# Substitutions in an antibody Fv against the MJ0042 family finger-like domain-containing protein of Lactobacillales

Target sequence (residues cited without a prefix): MLEKPLKCPNCGTYFFVDEVLNVQEHPKESMPVECPNCHHVYEKRITNGYFMTFEDREHGKYSEEAGE

Starting Fv (heavy chain H:, light chain L:, each numbered sequentially): VH: EVQLVQSGAEVKKPGSSVKVSCKASGGTLSNYVISWVRQAPGQGLEWMGGIIVISGSTNYAQKFQGRVTITADESTSTAYMELSSLRSEDTAVYYCARIDIRTLLTDIWGQGTLVTVSS VL: NFMLTQPHSVSESPGKTVTISCTRSSGDIDTLLVYWYQQRPGSAPTTVIYRDDRRPSGVPDRFSGSIDSSSNSASLTISGLKTEDEADYYCQSYDDSAKEYVFGGGTKLTVL

This is the structural model for those sequences.
């Protein structure tokens, strides 16, 4: 949901993750969390739905991170 | 200027339901989370739930699970919160707030809607 | 599940500095994004700090937010206090284990 952002190891984009639960009966499956910029699979997580991701438009403007 | 305009005050009987609307005037809901927060008289703020409008993804506070339904209509730029099985302790001012999904800034709050539950 | 604890009230004179604390009961504050809201009497809340230390456009730079890992707390600091700063202040964060937002109990700021 609205948590601290993740950093894509492929393109360096910071992004937020939202879990969208399936309204239909689905077994829990391993589903990808993808970078919203380059579509690199950051990791997989177990869910009965899927994940949406959104670019953090403010990262690097207001924080101190190495290589941001 | 964008505003969140909520529906008017309501007086309800115990056991009934209320549906509060929250309309974005001069703007959109599409790239936002709509969060619903209530405040009982003389009390603090209490989060009820929210919806990510673009995905329809909802989350509800455990306290309200089963009694609250949050929806959004992008075509009218309006979000709704429906609370069922009302009790006297549900008497409160109900607020909506808009959170930008790309910055996580809560930029606008609605004016509040007083719901009074009395027998 | 965790709680956010704020002092019930604080007071200070115009021109001075006040700090309002927001302490996490269990788990590390460092894993949270902390928000601060101002609510003047009879009004809806407004956001004065988001994501720990960021100010929305239009919020004066005398409002600042910080995180202190050693006390497991967030703080809202208001310098150069003005009488218009008299309000209730709430912190908020997200409990990922419960999938819900948590508000602090609120702090009434009195400016004498």
């Amino acid at each position: 949901m609205l948590e601290k952002p993740l950093k894509c190891p492929n393109c360096g984009t910071y992004f937020f993750v939202d879990e969208v639960l399936n309204v239909q009966e689905h077994p829990k499956e391993s589903m990808p969390v993808e970078c919203p910029n380059c579509h690199h699979v950051y990791e997989k997580r177990i869910t009965n739905g899927y994940f949406m991701t959104f670019e953090d438009r403010e990262h690097g403007k207001y924080s101190e991170e190495a290589g941001e | 200027e964008v505003q969140l305009v909520q529906s008017g005050a309501e007086v309800k009987k115990p056991g009934s339901s209320v549906k509060v609307s929250c309309k974005a005037s001069g703007g959109t809901l599409s790239n936002y989370v709509i969060s619903w927060v209530r405040q009982a008289p003389g009390q603090g703020l209490e989060w009820m739930g929210g919806i990510i409008v673009i995905s329809g993804s909802t989350n509800y506070a455990q306290k309200f699970q089963g009694r609250v339904t949050i929806t959004a209509d992008e075509s009218t730029s309006t979000a709704y919160m429906e609370l069922s099985s009302l009790r006297s302790e549900d008497t409160a001012v109900y607020y909506c707030a808009r959170i930008d999904i790309r910055t996580l800034l809560t930029d606008i709050w609605g004016q509040g809607t007083l719901v009074t539950v009395s027998s | 599940n965790f709680m956010l604890t704020q002092p019930h009230s604080v007071s200070e004179s115009p021109g001075k500095t006040v700090t309002i604390s927001c302490t996490r009961s269990s788990g590390d504050i460092d894993t949270l994004l902390v928000y601060w809201y101002q609510q003047r009497p009879g009004s809806a809340p407004t956001t004065v700090i988001y994501r720990d230390d960021r100010r929305p456009s239009g919020v004066p730079d005398r409002f600042s937010g910080s995180i202190d890992s050693s006390s497991n707390s967030a703080s809202l600091t208001i310098s150069g206090l003005k009488t218009e700063d008299e309000a209730d202040y709430y912190c908020q964060s997200y409990d990922d284990s419960a999938k819900e937002y948590v508000f602090g109990g609120g702090t009434k700021l009195t400016v004498l």

All structures and effects on binding reported here were computed rather than measured.

## H:I52F

The predicted effect of H:I52F on binding was neutral, and the starting design remained the parent. In CDR-H2, isoleucine had packed against M1 and D18, whereas phenylalanine lay against D18 and F54. Backbone hydrogen bonds from CDR-L1 also rearranged, so gains and losses may have balanced.

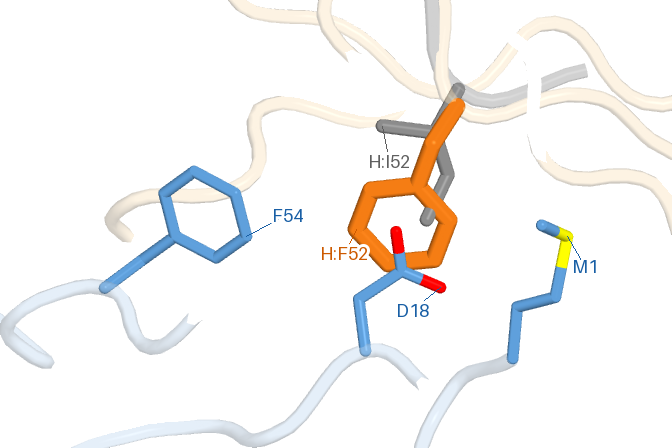
H:I52F near M1, D18 and F54, with the old side chain in gray, the new one in orange and target residues in blue. Dashes in these pictures mark polar contacts in a single prediction; the text goes by what most predictions agree on, which may be fewer bonds.

## H:L104V/L:Y101M

H:L104V/L:Y101M gave a far poorer predicted binder than the parent. H:L104 in CDR-H3 had rested on L2 and F16, and L:Y101 in CDR-L3 on M1 and L2. The variant could not be placed reliably on the target. Weakened hydrophobic packing is plausible, but neither substitution can be singled out.

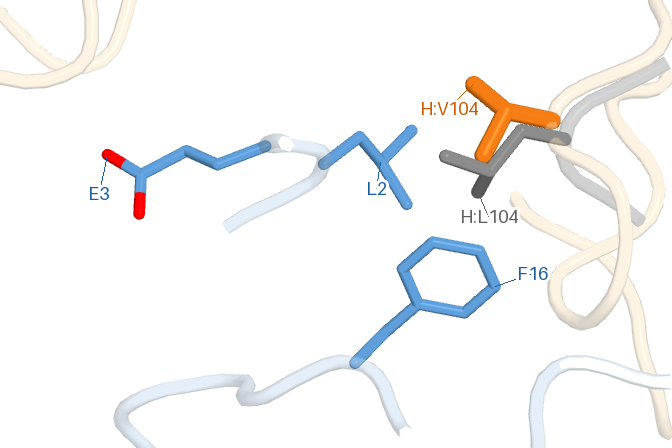
H:L104V near L2, E3 and F16, with the variant superimposed on the parent's pose.

## H:S57Y

With H:S57Y, the Fv was predicted to bind worse. This CDR-H2 serine had hydrogen-bonded to D18 and the backbone of E19. No dependable arrangement emerged for the variant, but tyrosine probably held its hydroxyl too far out to replace those bonds.

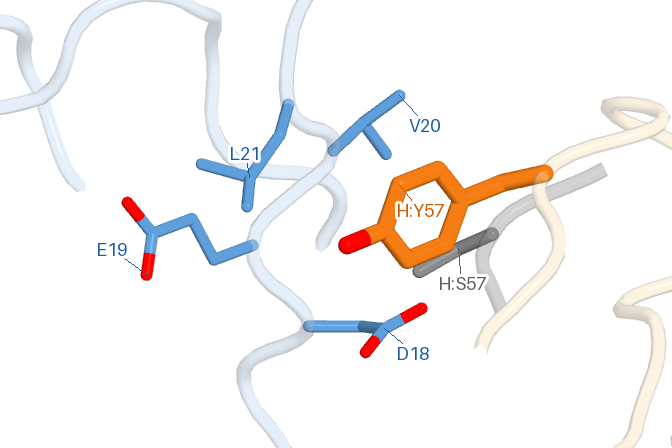
H:S57Y beside D18, E19, V20 and L21.

## H:L104P/L:R54K

The pair H:L104P/L:R54K greatly worsened modelled binding. In the parent, L:R54 of CDR-L2 formed a salt bridge with E58 and touched Y62, while H:L104 covered L2 and F16. Proline restricts the backbone and lysine has less reach than arginine, but the variant's binding geometry was too uncertain to show whether either mattered.

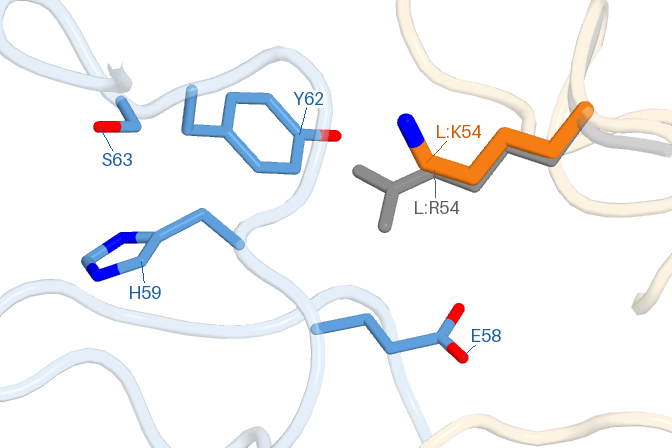
L:R54K with E58, H59, Y62 and S63.

## H:R102N

The computed effect of H:R102N was favorable, and this variant became the parent. The CDR-H3 arginine had held its positive charge close to R57. Asparagine kept the packing and the backbone-to-backbone hydrogen bond with R57, and added hydrogen bonds to R57 and the E55 backbone. Both the relief of repulsion and the new bonds probably contributed.

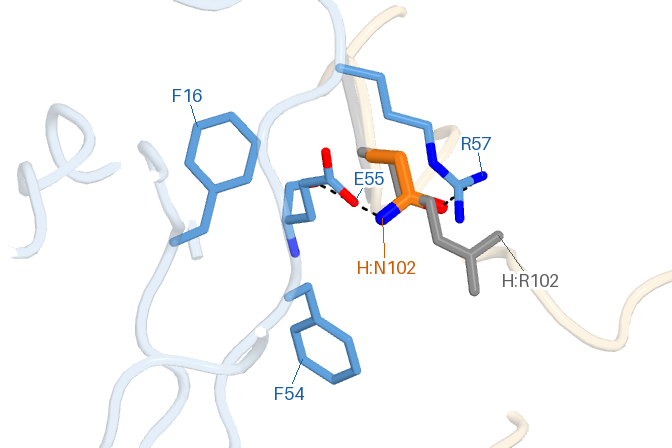
H:R102N among F16, F54, E55 and R57.

## H:L104H/L:L33I

H:L104H/L:L33I yielded a poorer predicted binder than the new parent. Histidine retained the contact with F16 but lost that with L2, while isoleucine in CDR-L1 touched E3 as well as K4. A polar ring may suit this hydrophobic patch less well than leucine, although the substitutions were not separated.

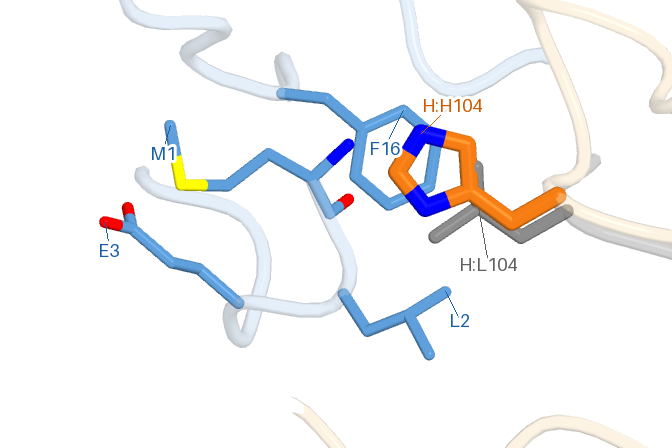
H:L104H near M1, L2, E3 and F16.

## H:V33L/L:T31K

As for H:V33L/L:T31K, the Fv bound better in the model, and both substitutions were carried forward. Leucine in CDR-H1 packed against M1 as valine had, and lysine in CDR-L1 only grazed K4, like the threonine before it. Elsewhere, H:S57 regained a hydrogen bond to the E19 backbone. These small differences did not clearly explain the gain.

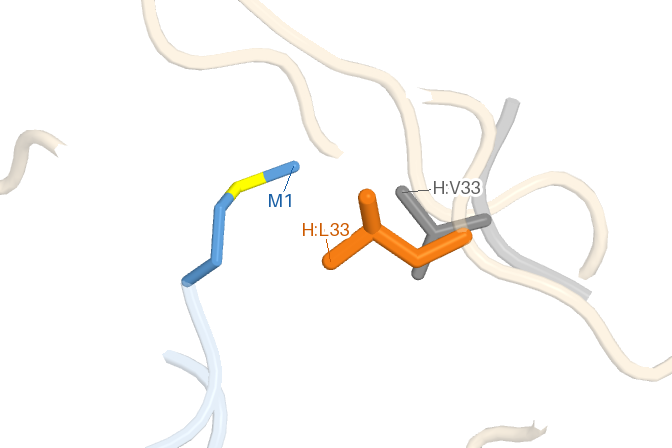
H:V33L next to M1.

## H:L33Y/H:L104I

The combination H:L33Y/H:L104I worsened predicted binding. Both positions kept their partners: M1 for the tyrosine, L2 and F16 for the isoleucine. However, H:I52 shifted from L2 to F54, H:I101 lost L2 and H:N59 lost M1. The altered shapes may have loosened the fit around the target's N-terminus.

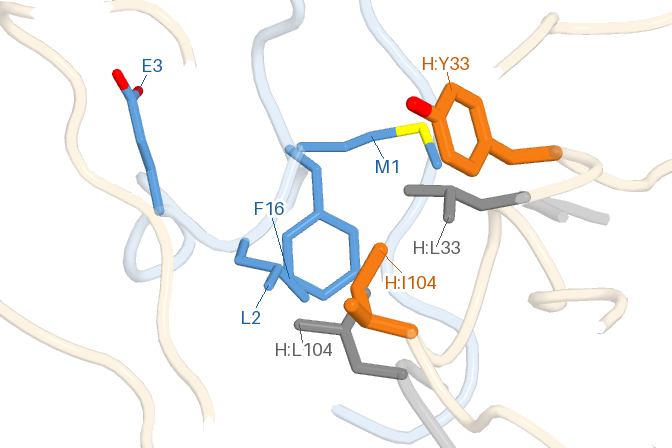
H:L33Y/H:L104I with M1, L2, E3 and F16.

## L:R51Y

The modelled effect of L:R51Y was strongly detrimental. This CDR-L2 arginine had lain against F16 and formed a salt bridge with D56. Tyrosine hydrogen-bonded to D56 and packed against D56, E58 and G60, but left F16. Elsewhere, a salt bridge to E65 appeared, while one to E19 and packing with M52 and K4 disappeared. A neutral ring apparently could not replace the charge pairing.

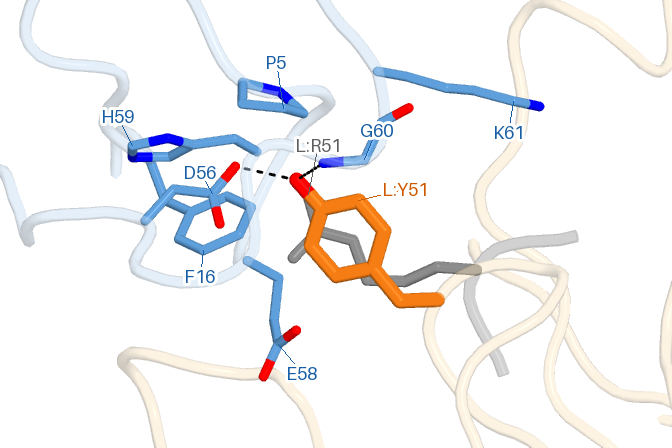
L:R51Y amid P5, F16, D56, E58, H59, G60 and K61.

## H:N102V/L:L33F

H:N102V/L:L33F produced a much weaker predicted binder than the parent. Valine preserved the main-chain bond and packing with R57, but lacked asparagine's side-chain hydrogen bonds to R57 and the E55 backbone. Phenylalanine reached P5 in addition to K4. The missing bonds are a likely cause, though the bulkier ring may have shared responsibility.

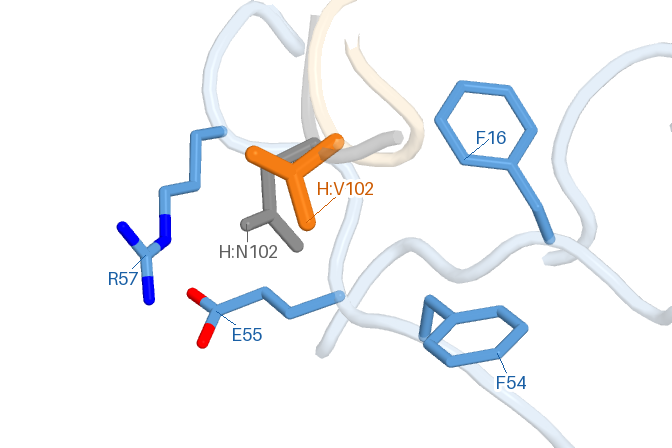
H:N102V beside F16, F54, E55 and R57.

## H:I101F/H:N102V

With H:I101F/H:N102V, computed binding ended up far worse. H:I101 in CDR-H3 had contacted L2 and F54, and the variant gave no trustworthy complex. Valine again removed the hydrogen-bonding amide, so any separate cost of phenylalanine remained unknown.

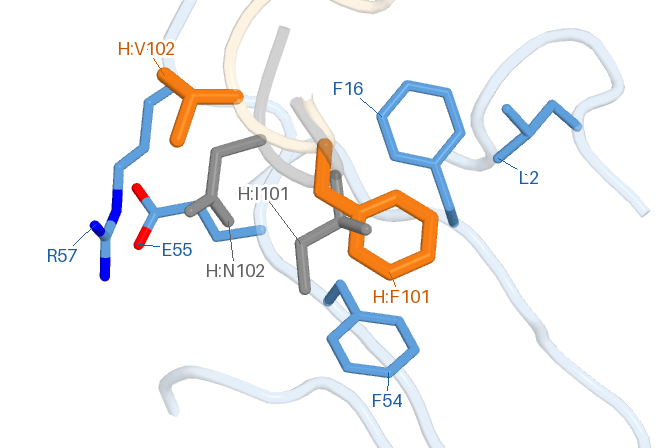
H:I101F/H:N102V near L2, F16, F54, E55 and R57.

## H:I52F/H:I101F

The double substitution H:I52F/H:I101F sharply reduced predicted binding. H:F52 abandoned M1, L2 and D18 for M52 and F54, and H:F101 exchanged L2 for D18 while keeping F54. Packing by H:L33, H:I54 and H:S55 was lost, although L:R51 gained a salt bridge with E58. Since H:I52F alone had been neutral in an earlier parent, H:F101 or crowding between the rings may have been responsible.

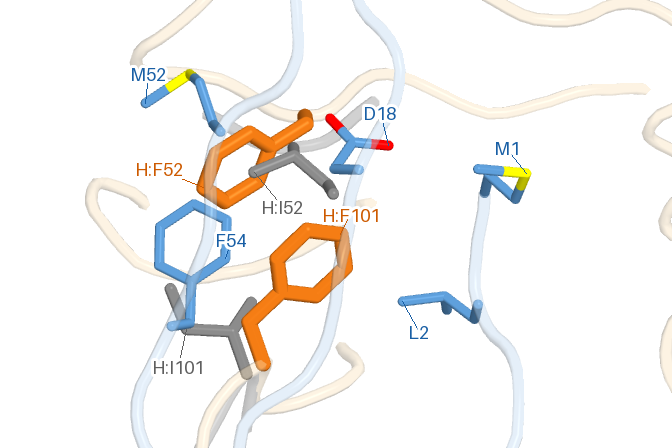
H:I52F/H:I101F with M1, L2, D18, M52 and F54.

## L:L32N/L:Y101I

The expected effect of L:L32N/L:Y101I on binding was neutral, and the parent was retained. Asparagine in CDR-L1 brushed E3, where leucine had made no lasting contact. L:I101 lay against L2 instead of M1, and H:I101 moved the opposite way, from L2 to M1. This exchange may have kept the N-terminus covered, even though H:I52 and H:N59 lost contacts there.

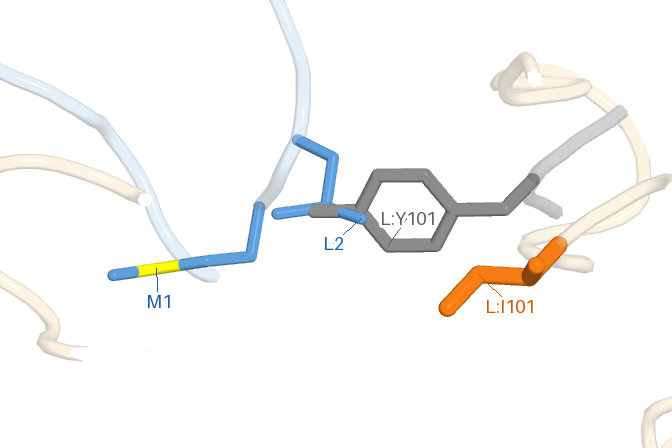
L:Y101I beside M1 and L2.

## H:D100G/L:R51G

H:D100G/L:R51G made a far poorer predicted binder than the parent. Glycine in place of L:R51 removed both the D56 salt bridge and the packing against F16. Contacts with M1 and L2 were also lost, while L:D52 paired with K4. The result agreed with that for L:R51Y, although replacing H:D100, which had no persistent target contact, could also have loosened CDR-H3.

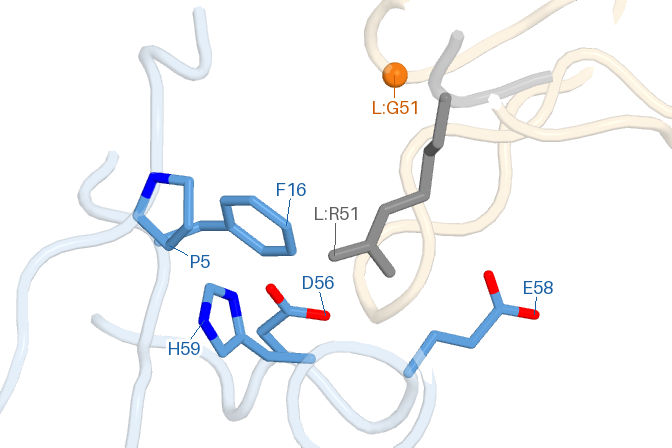
L:R51G near P5, F16, D56, E58 and H59.

## H:N102D

As for H:N102D, the Fv was predicted to bind far worse. Aspartate formed a salt bridge with R57 and kept the main-chain bond, but lost the hydrogen bond to the E55 backbone. Although nearly identical to asparagine in shape, its carboxylate cannot donate a hydrogen bond. Donation to the backbone thus appeared to matter more than complementing the charge of R57.

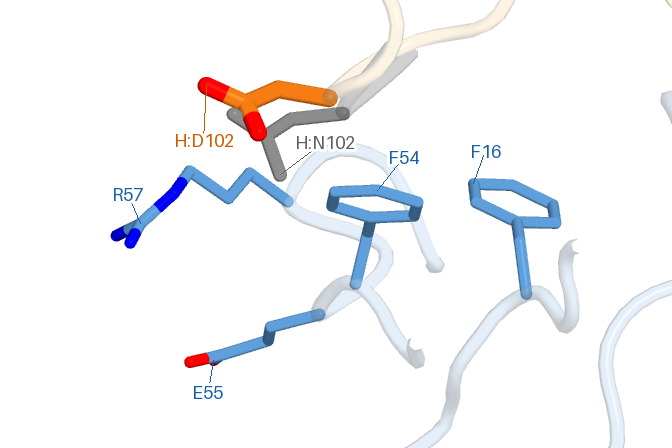
H:N102D among F16, F54, E55 and R57.

## H:I99T/H:N102H

The pair H:I99T/H:N102H improved modelled binding and was adopted. Histidine kept the hydrogen bond to the E55 backbone, along with the main-chain bond and packing at R57. It gave up the side-chain bond to R57 but added packing against F54. Neither H:I99 nor H:T99 in CDR-H3 touched the target consistently. A ring that both donates and packs could explain the gain, but an indirect contribution from threonine cannot be excluded.

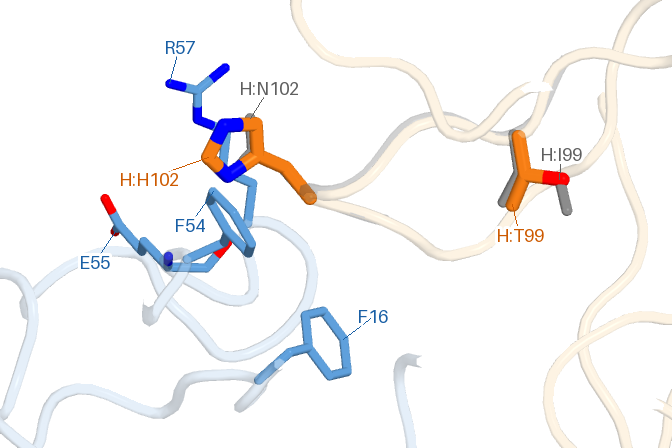
H:I99T/H:N102H with F16, F54, E55 and R57.

## The resulting design and the target's preferences

The best design carried H:V33L/H:I99T/H:R102H/L:T31K and was predicted to bind far better than the starting Fv, with a confidently modelled interface.

Final sequence: VH: EVQLVQSGAEVKKPGSSVKVSCKASGGTLSNYLISWVRQAPGQGLEWMGGIIVISGSTNYAQKFQGRVTITADESTSTAYMELSSLRSEDTAVYYCARTDIHTLLTDIWGQGTLVTVSS VL: NFMLTQPHSVSESPGKTVTISCTRSSGDIDKLLVYWYQQRPGSAPTTVIYRDDRRPSGVPDRFSGSIDSSSNSASLTISGLKTEDEADYYCQSYDDSAKEYVFGGGTKLTVL

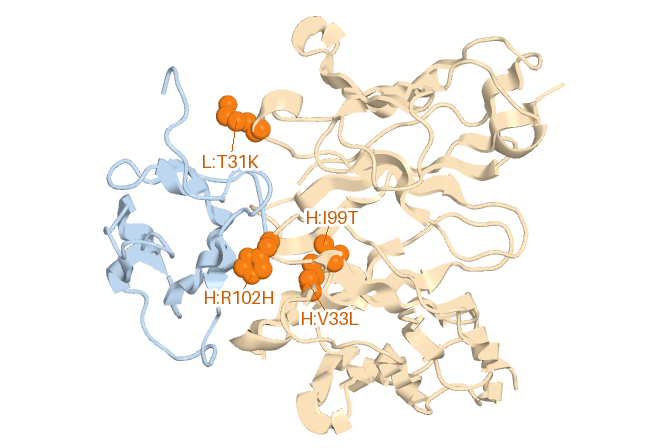
The whole final complex, with the target in pale blue, the binder in pale orange and side chains that differ from the start as orange spheres.

The predictions favored aliphatic side chains over the hydrophobic surface formed by M1, L2, F16 and F54, supplied by H:L33, H:I52, H:I54, H:I101 and H:L104. Every variant that replaced H:L104 or put phenylalanine at H:I101 fared worse, although each carried a second substitution. By comparison, H:I52 and L:Y101 each tolerated a hydrophobic replacement in one setting.

Along E55 to E58, the predictions favored specific polar partners. Heavy-chain position 102 did best with asparagine or histidine, which hydrogen-bonded to the E55 backbone. L:R51 was best kept as arginine, pairing with D56 while lying against F16, and L:Y50 and L:R54 engaged E58. Opposite D18, the small hydroxyl-bearing H:S57 was preferred to tyrosine.

The models therefore argued against charged or purely aliphatic side chains at heavy-chain position 102, loss of the arginine facing D56, a bulky ring at H:S57, and the introduction of several aromatic rings around L2 and F54.